Client: My target is a bacterial ABM domain-containing protein: MSTVKSAERHIICEVRGQAAHRARVEELLLELVGPARAEAGCLYYDLYQQSDEPDTFYIVDGWASAEAVAEHAEHPNVTKVVERLLPLLEVPLKVTTSNRVSDPA

My starting binder is a nanobody: QVQLQESGGGLVQPGGSLRLSCAASGFTIRDYAMSWVRQAPGEGREWVSSIVVKNDVKFYAKSVKGRFTIARDNVKNTLYLLMDSLKSDDTAVYYCAKSDPGYMTMYDSWGQGTQVTVSS

Predicted complex (target, then binder):
Amino acid sequence: MSTVKSAERHIICEVRGQAAHRARVEELLLELVGPARAEAGCLYYDLYQQSDEPDTFYIVDGWASAEAVAEHAEHPNVTKVVERLLPLLEVPLKVTTSNRVSDPA
Amino acid sequence: QVQLQESGGGLVQPGGSLRLSCAASGFTIRDYAMSWVRQAPGEGREWVSSIVVKNDVKFYAKSVKGRFTIARDNVKNTLYLLMDSLKSDDTAVYYCAKSDPGYMTMYDSWGQGTQVTVSS
Repeated sequence: MSTVKSAERHIICEVRGQAAHRARVEELLLELVGPARAEAGCLYYDLYQQSDEPDTFYIVDGWASAEAVAEHAEHPNVTKVVERLLPLLEVPLKVTTSNRVSDPA
Repeated sequence: QVQLQESGGGLVQPGGSLRLSCAASGFTIRDYAMSWVRQAPGEGREWVSSIVVKNDVKFYAKSVKGRFTIARDNVKNTLYLLMDSLKSDDTAVYYCAKSDPGYMTMYDSWGQGTQVTVSS
């Protein structure tokens, strides 16, 4: 059993867009950033584009608690953006959740 | 109680076809992402296909694209995999799996599997 140092939840979401839709995928993902960062339980929320495969993006985000993650997942903006994003993807969204192992700063 | 029961597997010759079914109970498939995942003898599990049921958005692994079709019947609460042009490499136990639409690769429920054997 690993030792959990906090209630925090940390997420990496891999988003692989269809080549023809790269710009729109990026645009839709950017619509998530501001509203997510404004959520009370959000610790950080950052969007990255993979250097070697530019149709692939990563969202790396951290939340104060499991409840904050659930609240984010149900947010109307997230639901709206995901619905528009899904038909533009090459593969399903890949979400990895993590626990903090290092001490908090 | 969430339950998933696969059926429709069997022995088929190369080039043949099969239709797999996955009867779901304890939840409504329309609200979820549903997937087929297979496991060949001595190998790890390999994702095959997914559907986000409400939106009718479908995904396929490169190895099956053009040969397999994922489908569903919301009234019967049943997921299907229509498998055409079967090859020996498709021999595996096929599992049906459920996940939240935003967490498509984090499966929270699995069936018992159905065996598909493609032999010469």

Where do they meet?

Consultant: The site runs from helical target residues such as Ala73 and Leu86, through the loop from Leu89 to Leu93, to the strand from Lys94 to Thr97. It is largely hydrophobic. The binder's CDR2 sits by Leu86 and the loop, while CDR3 reaches the strand. Every structure and binding effect we discuss is computed rather than measured. Each step is compared with the parent, the best design so far.

Client: What does Y103F do in CDR3?

Consultant: Predicted binding is essentially unchanged, so the parent stays. The ring keeps its contact with target Val95 and loses the one with Ala73, suggesting that the hydroxyl contributes little.

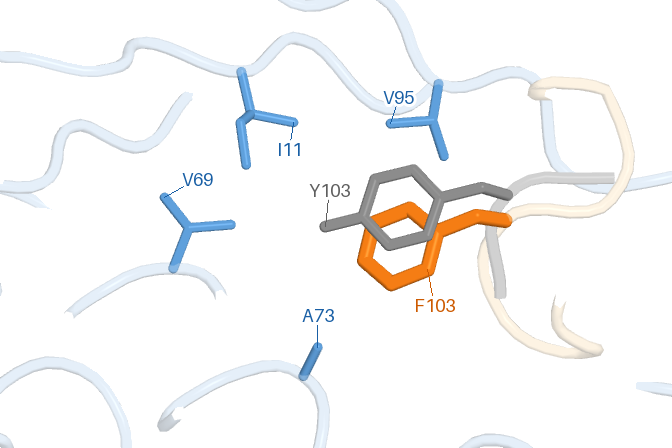
Y103F beside target Ile11, Val69, Ala73 and Val95, with the old side chain gray, the new one orange and target residues blue. Only one of the repeated predictions is pictured each time, with dashes for its possible hydrogen bonds; the description keeps to bonds found in a majority of the models.

Client: And T105Y, in the same loop?

Consultant: Computed binding stays about level, and the edit is not kept. Tyrosine lies against target Lys94 as threonine does, and its extra bulk finds no new partner.

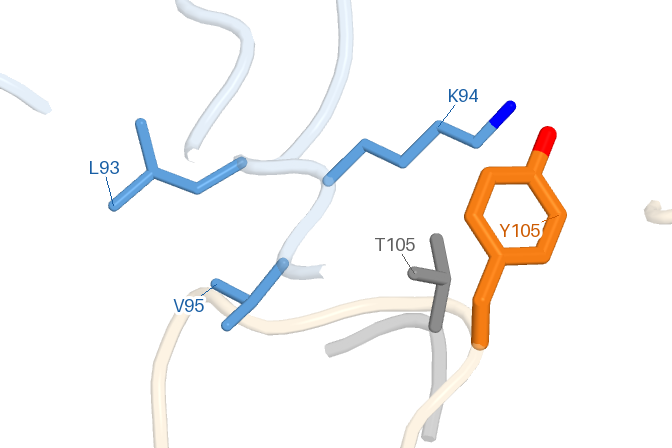
T105Y beside target Leu93, Lys94 and Val95.

Client: What about G102L, also in CDR3?

Consultant: The modelled interface improves greatly, and this becomes the parent. Glycine only grazes target Leu93 and Val95, whereas leucine nestles against the helical residues Ala73, Val78 and Val82. It probably buries a hydrophobic patch that glycine, with no side chain, leaves uncovered.

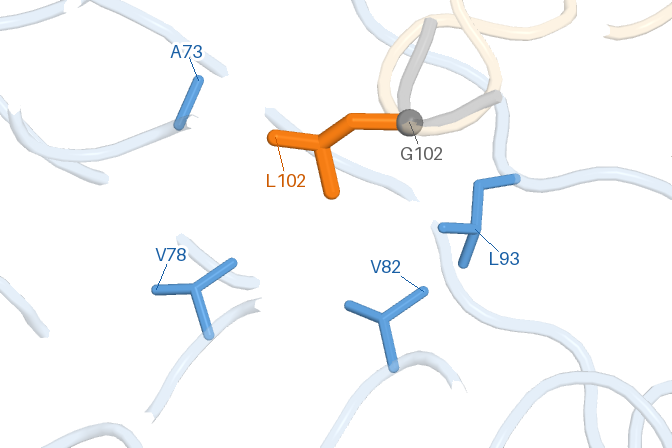
G102L among target Ala73, Val78, Val82 and Leu93.

Client: How does M106Q fare, further along CDR3?

Consultant: Predicted binding is improved, so the parent now carries G102L+M106Q. Methionine rests on target Val95 and Thr97; glutamine instead hydrogen-bonds to the Val95 backbone, while binder Thr105 loses its own bond to that backbone. An amide may suit this spot because an exposed strand offers polar backbone groups.

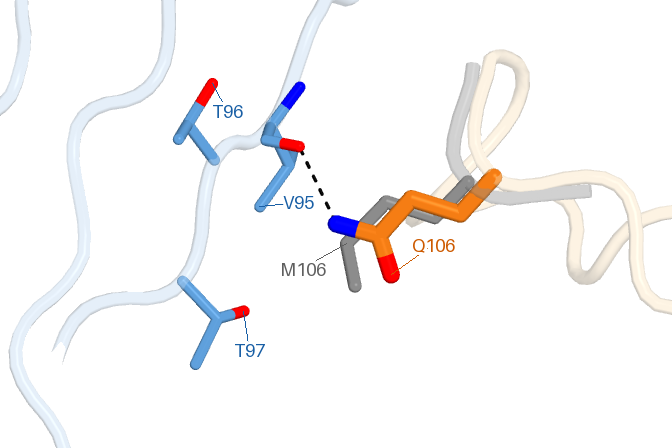
M106Q beside target Val95, Thr96 and Thr97.

Client: What happens with M104I?

Consultant: Computed binding goes down. This CDR3 methionine touches target Leu86, Pro92 and Leu93, but isoleucine reaches only Pro92. Binder Thr105 also shifts from target Lys94 to Pro92. A shorter, branched side chain seems unable to span the gap between helix and loop, so methionine stays.

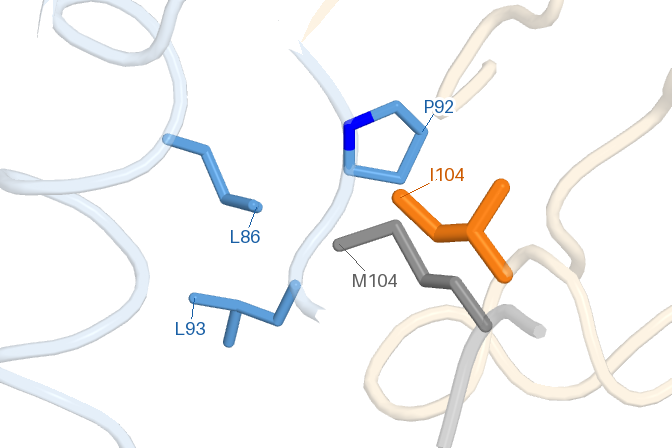
M104I with target Leu86, Pro92 and Leu93.

Client: And S50E, in CDR2?

Consultant: The modelled interface deteriorates, and serine is retained. Glutamate presses against target Pro92, which serine hardly reaches. Placing a charge beside that nonpolar ring may cost more than the added contact returns.

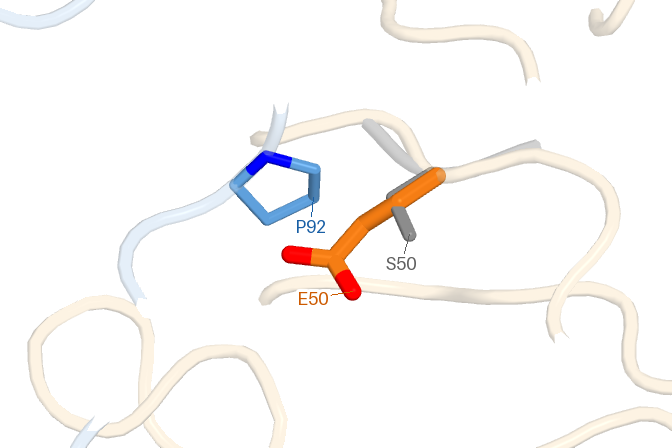
S50E next to target Pro92.

Client: What does V52L do?

Consultant: Predicted binding is sharply reduced, so valine stays. In CDR2, it sits against target Leu86, which the larger leucine only brushes. Binder Thr105 again trades target Lys94 for Pro92. Since both side chains are hydrophobic, shape is the likely issue.

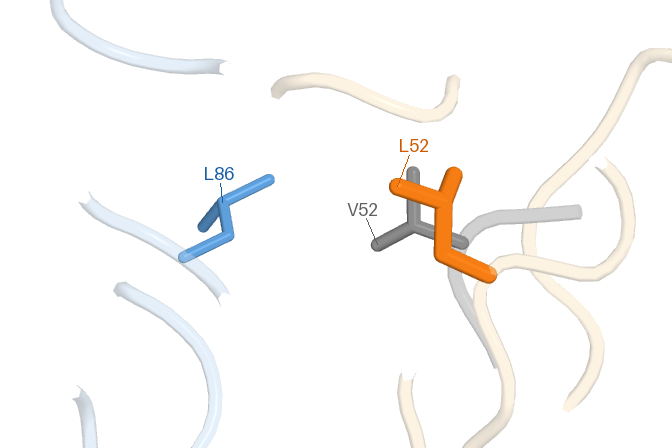
V52L next to target Leu86.

Client: How about F59Y, also in CDR2?

Consultant: There is little change in computed binding, and the parent stands. Tyrosine keeps phenylalanine's contacts with target Leu89, Glu90, Val91 and Pro92, and adds a hydrogen bond to the Leu86 backbone. That bond may merely repay the cost of taking the hydroxyl out of water.

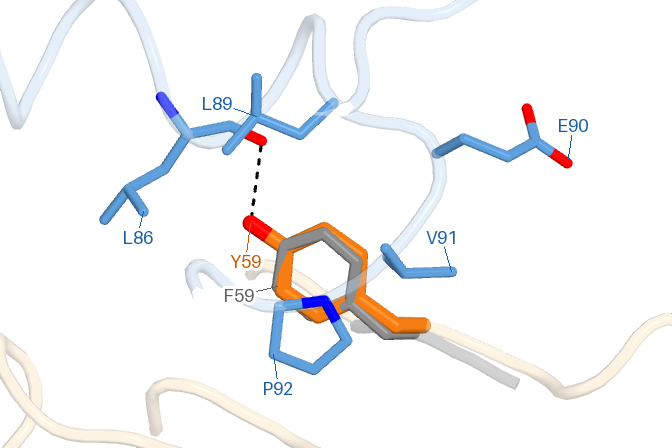
F59Y with target Leu86 and the stretch from Leu89 to Pro92.

Client: Back in CDR3, what about T105N?

Consultant: Predicted binding is about the same, so threonine remains. Asparagine still touches target Lys94, and it adds both packing against Val95 and a hydrogen bond to that residue's backbone. The added contacts bring no evident benefit.

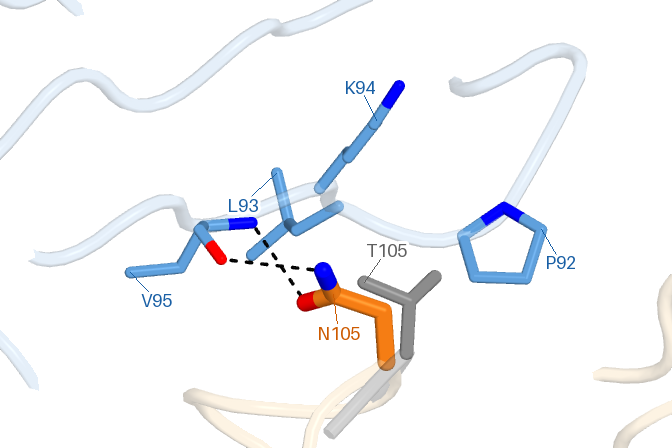
T105N alongside target Pro92, Leu93, Lys94 and Val95.

Client: And Q106L?

Consultant: Computed binding goes down, and glutamine stays. Leucine touches target Val95, but its side chain cannot form the backbone hydrogen bond. Binder Leu102 also loses contact with target Val82. With methionine and leucine both behind glutamine, the polar bond looks more useful here than hydrophobic contact.

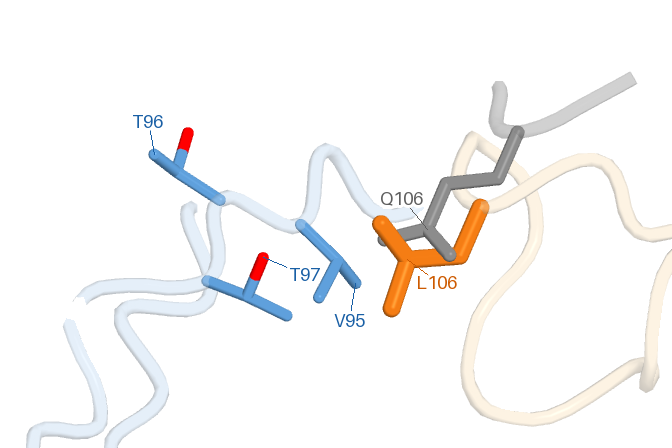
Q106L beside target Val95, Thr96 and Thr97.

Client: What comes of M104L?

Consultant: The modelled interface deteriorates badly, so the edit is dropped. Like isoleucine, leucine keeps target Pro92 but loses Leu86 and Leu93, and binder Thr105 comes away from target Lys94. Both results suggest that methionine's unbranched, flexible reach matters.

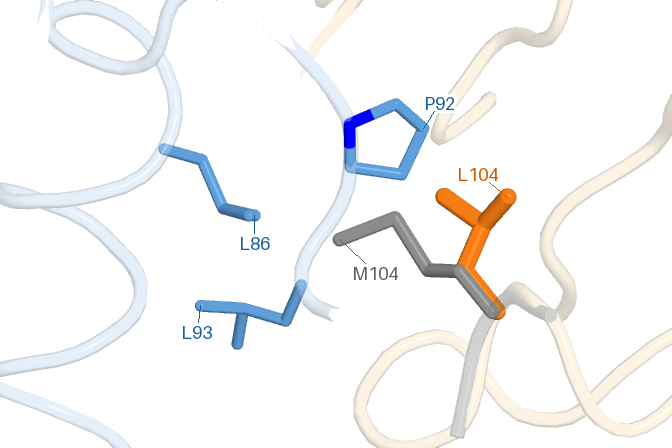
M104L with target Leu86, Pro92 and Leu93.

Client: What about T105D?

Consultant: Predicted binding is reduced, and the parent is kept. Aspartate lies against target Lys94 just as threonine does, with no salt bridge appearing. The contacts don't explain the drop, though the tolerance for uncharged tyrosine and asparagine hints that the charge is responsible.

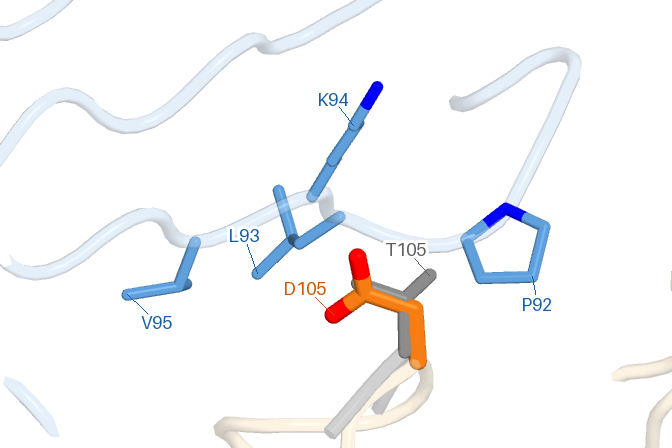
T105D alongside target Pro92, Leu93, Lys94 and Val95.

Client: How does L102F compare?

Consultant: The modelled interface holds roughly steady, and leucine stays. Phenylalanine keeps target Ala73 but loses Val78 and Val82. Its broad nonpolar surface may make up the difference.

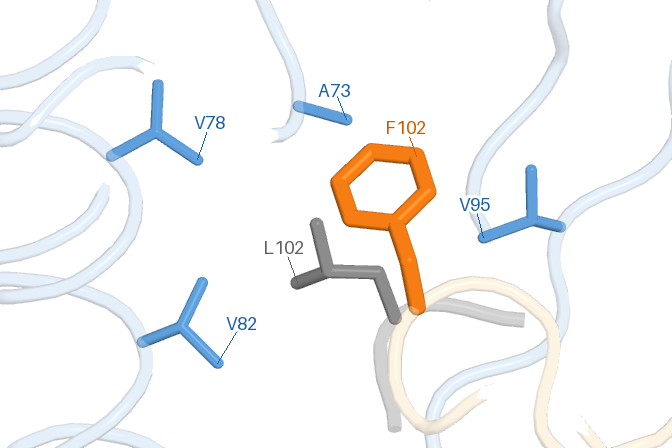
L102F among target Ala73, Val78, Val82 and Val95.

Client: And L102T?

Consultant: Computed binding goes down steeply, so leucine is retained. Threonine gives up target Ala73, Val78 and Val82 and only skims Leu93 and Val95, much as glycine does. It is probably too small and polar to cover the helical patch.

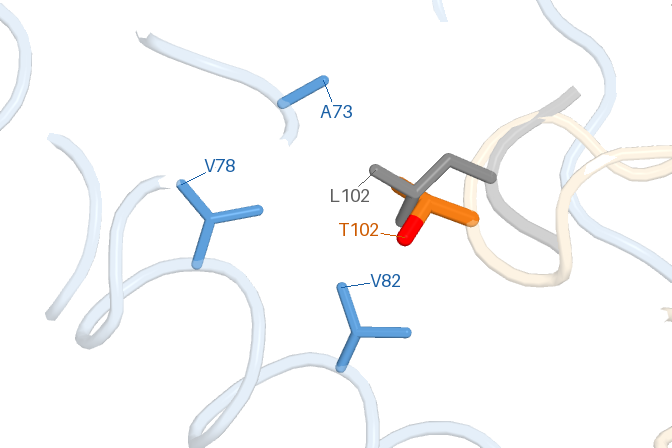
L102T with target Ala73, Val78 and Val82.

Client: What does Y103R do?

Consultant: Predicted binding is reduced, leaving tyrosine in place. Both residues touch target Val95, so the contacts alone give no reason. Given the earlier phenylalanine result, an aromatic ring may suit this nonpolar surface better than a flexible, charged chain.

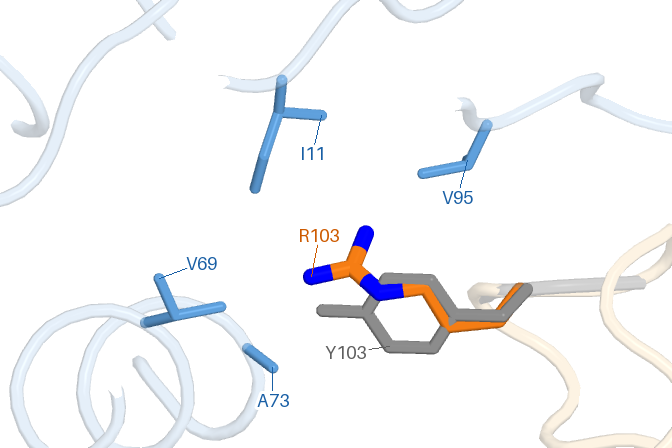
Y103R beside target Ile11, Val69, Ala73 and Val95.

Client: In CDR2, what about F59V?

Consultant: The modelled interface deteriorates severely, and the edit is not kept. Phenylalanine spans the target loop from Leu89 to Pro92, while the valine variant cannot be placed reliably on the target, so its contacts are unknown. Valine is plausibly too small to replace the ring.

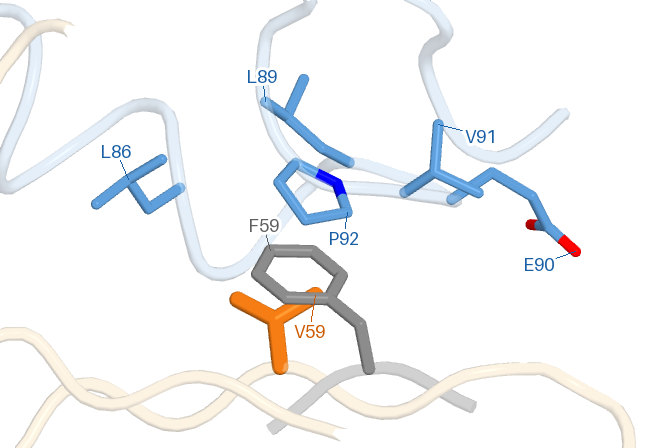
F59V with target Leu86 and the stretch from Leu89 to Pro92.

Client: And F59M?

Consultant: Computed binding goes down, so phenylalanine stays. Methionine holds on to target Leu89, Val91 and Pro92 but loses Glu90. A flat ring seems to cover this loop better than a slender chain.

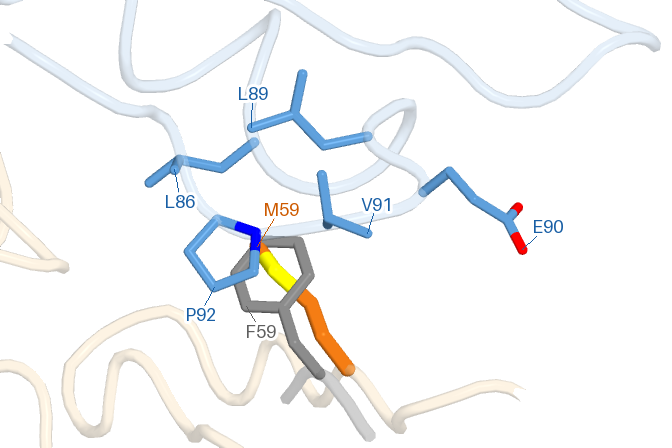
F59M with target Leu86, Leu89, Glu90, Val91 and Pro92.

Client: What happens with V57W?

Consultant: Predicted binding is reduced, and valine remains at this CDR2 position. Tryptophan touches the same target residues, Leu86 and Pro87, but other contacts shift. Binder Val52 loses target Leu86, binder Phe59 loses target Glu90, and binder Leu102 exchanges target Ala73 for Thr79. Binder Thr105 gains a hydrogen bond to the backbone of target Leu93. The bulky ring may nudge the whole nanobody into a poorer fit.

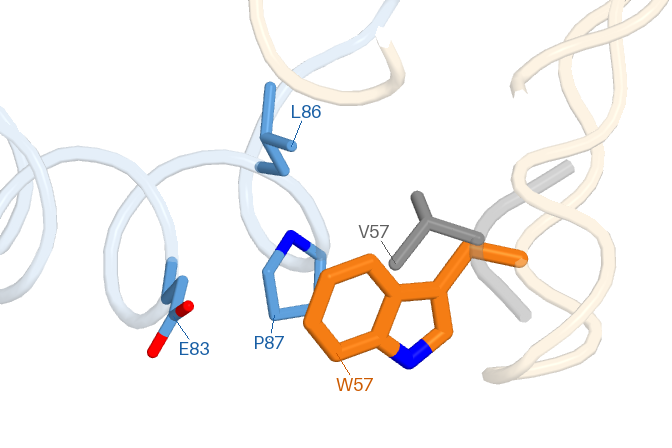
V57W near target Glu83, Leu86 and Pro87.

Client: Which design ranks best overall?

Consultant: G102L+M106Q, with predicted binding far above the start and a confidently modelled interface. Its sequence is: QVQLQESGGGLVQPGGSLRLSCAASGFTIRDYAMSWVRQAPGEGREWVSSIVVKNDVKFYAKSVKGRFTIARDNVKNTLYLLMDSLKSDDTAVYYCAKSDPLYMTQYDSWGQGTQVTVSS

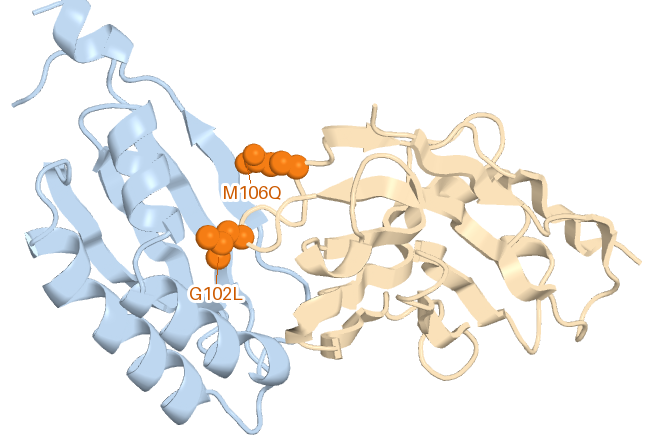
The whole complex, with the target pale blue, the binder pale orange and the G102L+M106Q side chains as orange spheres.

Client: So what does this target want from a binder?

Consultant: The predictions favor closely fitted hydrophobic side chains over its helices and loop, with a polar partner for its strand. In CDR3, that means leucine or phenylalanine at 102 for the patch around target Ala73, methionine at 104 to span target Leu86, Pro92 and Leu93, and glutamine at 106 for the backbone of target Val95. Binder position 103 does best with an aromatic ring, while 105 accepts varied uncharged residues.

In CDR2, they favor phenylalanine or tyrosine at 59 across the target loop, and compact valines at 52 and 57 against target Leu86. In the framework, Trp47 rests on target Val91 and Pro92, and binder Lys65 forms a salt bridge with target Glu90, though no edit tests either.

On the binder, the predictions argue against small residues at 59 or 102, branched replacements at 104, extra bulk at 52 or 57, and nonpolar side chains at 106. They also disfavor acidic residues at 50 or 105 and arginine at 103.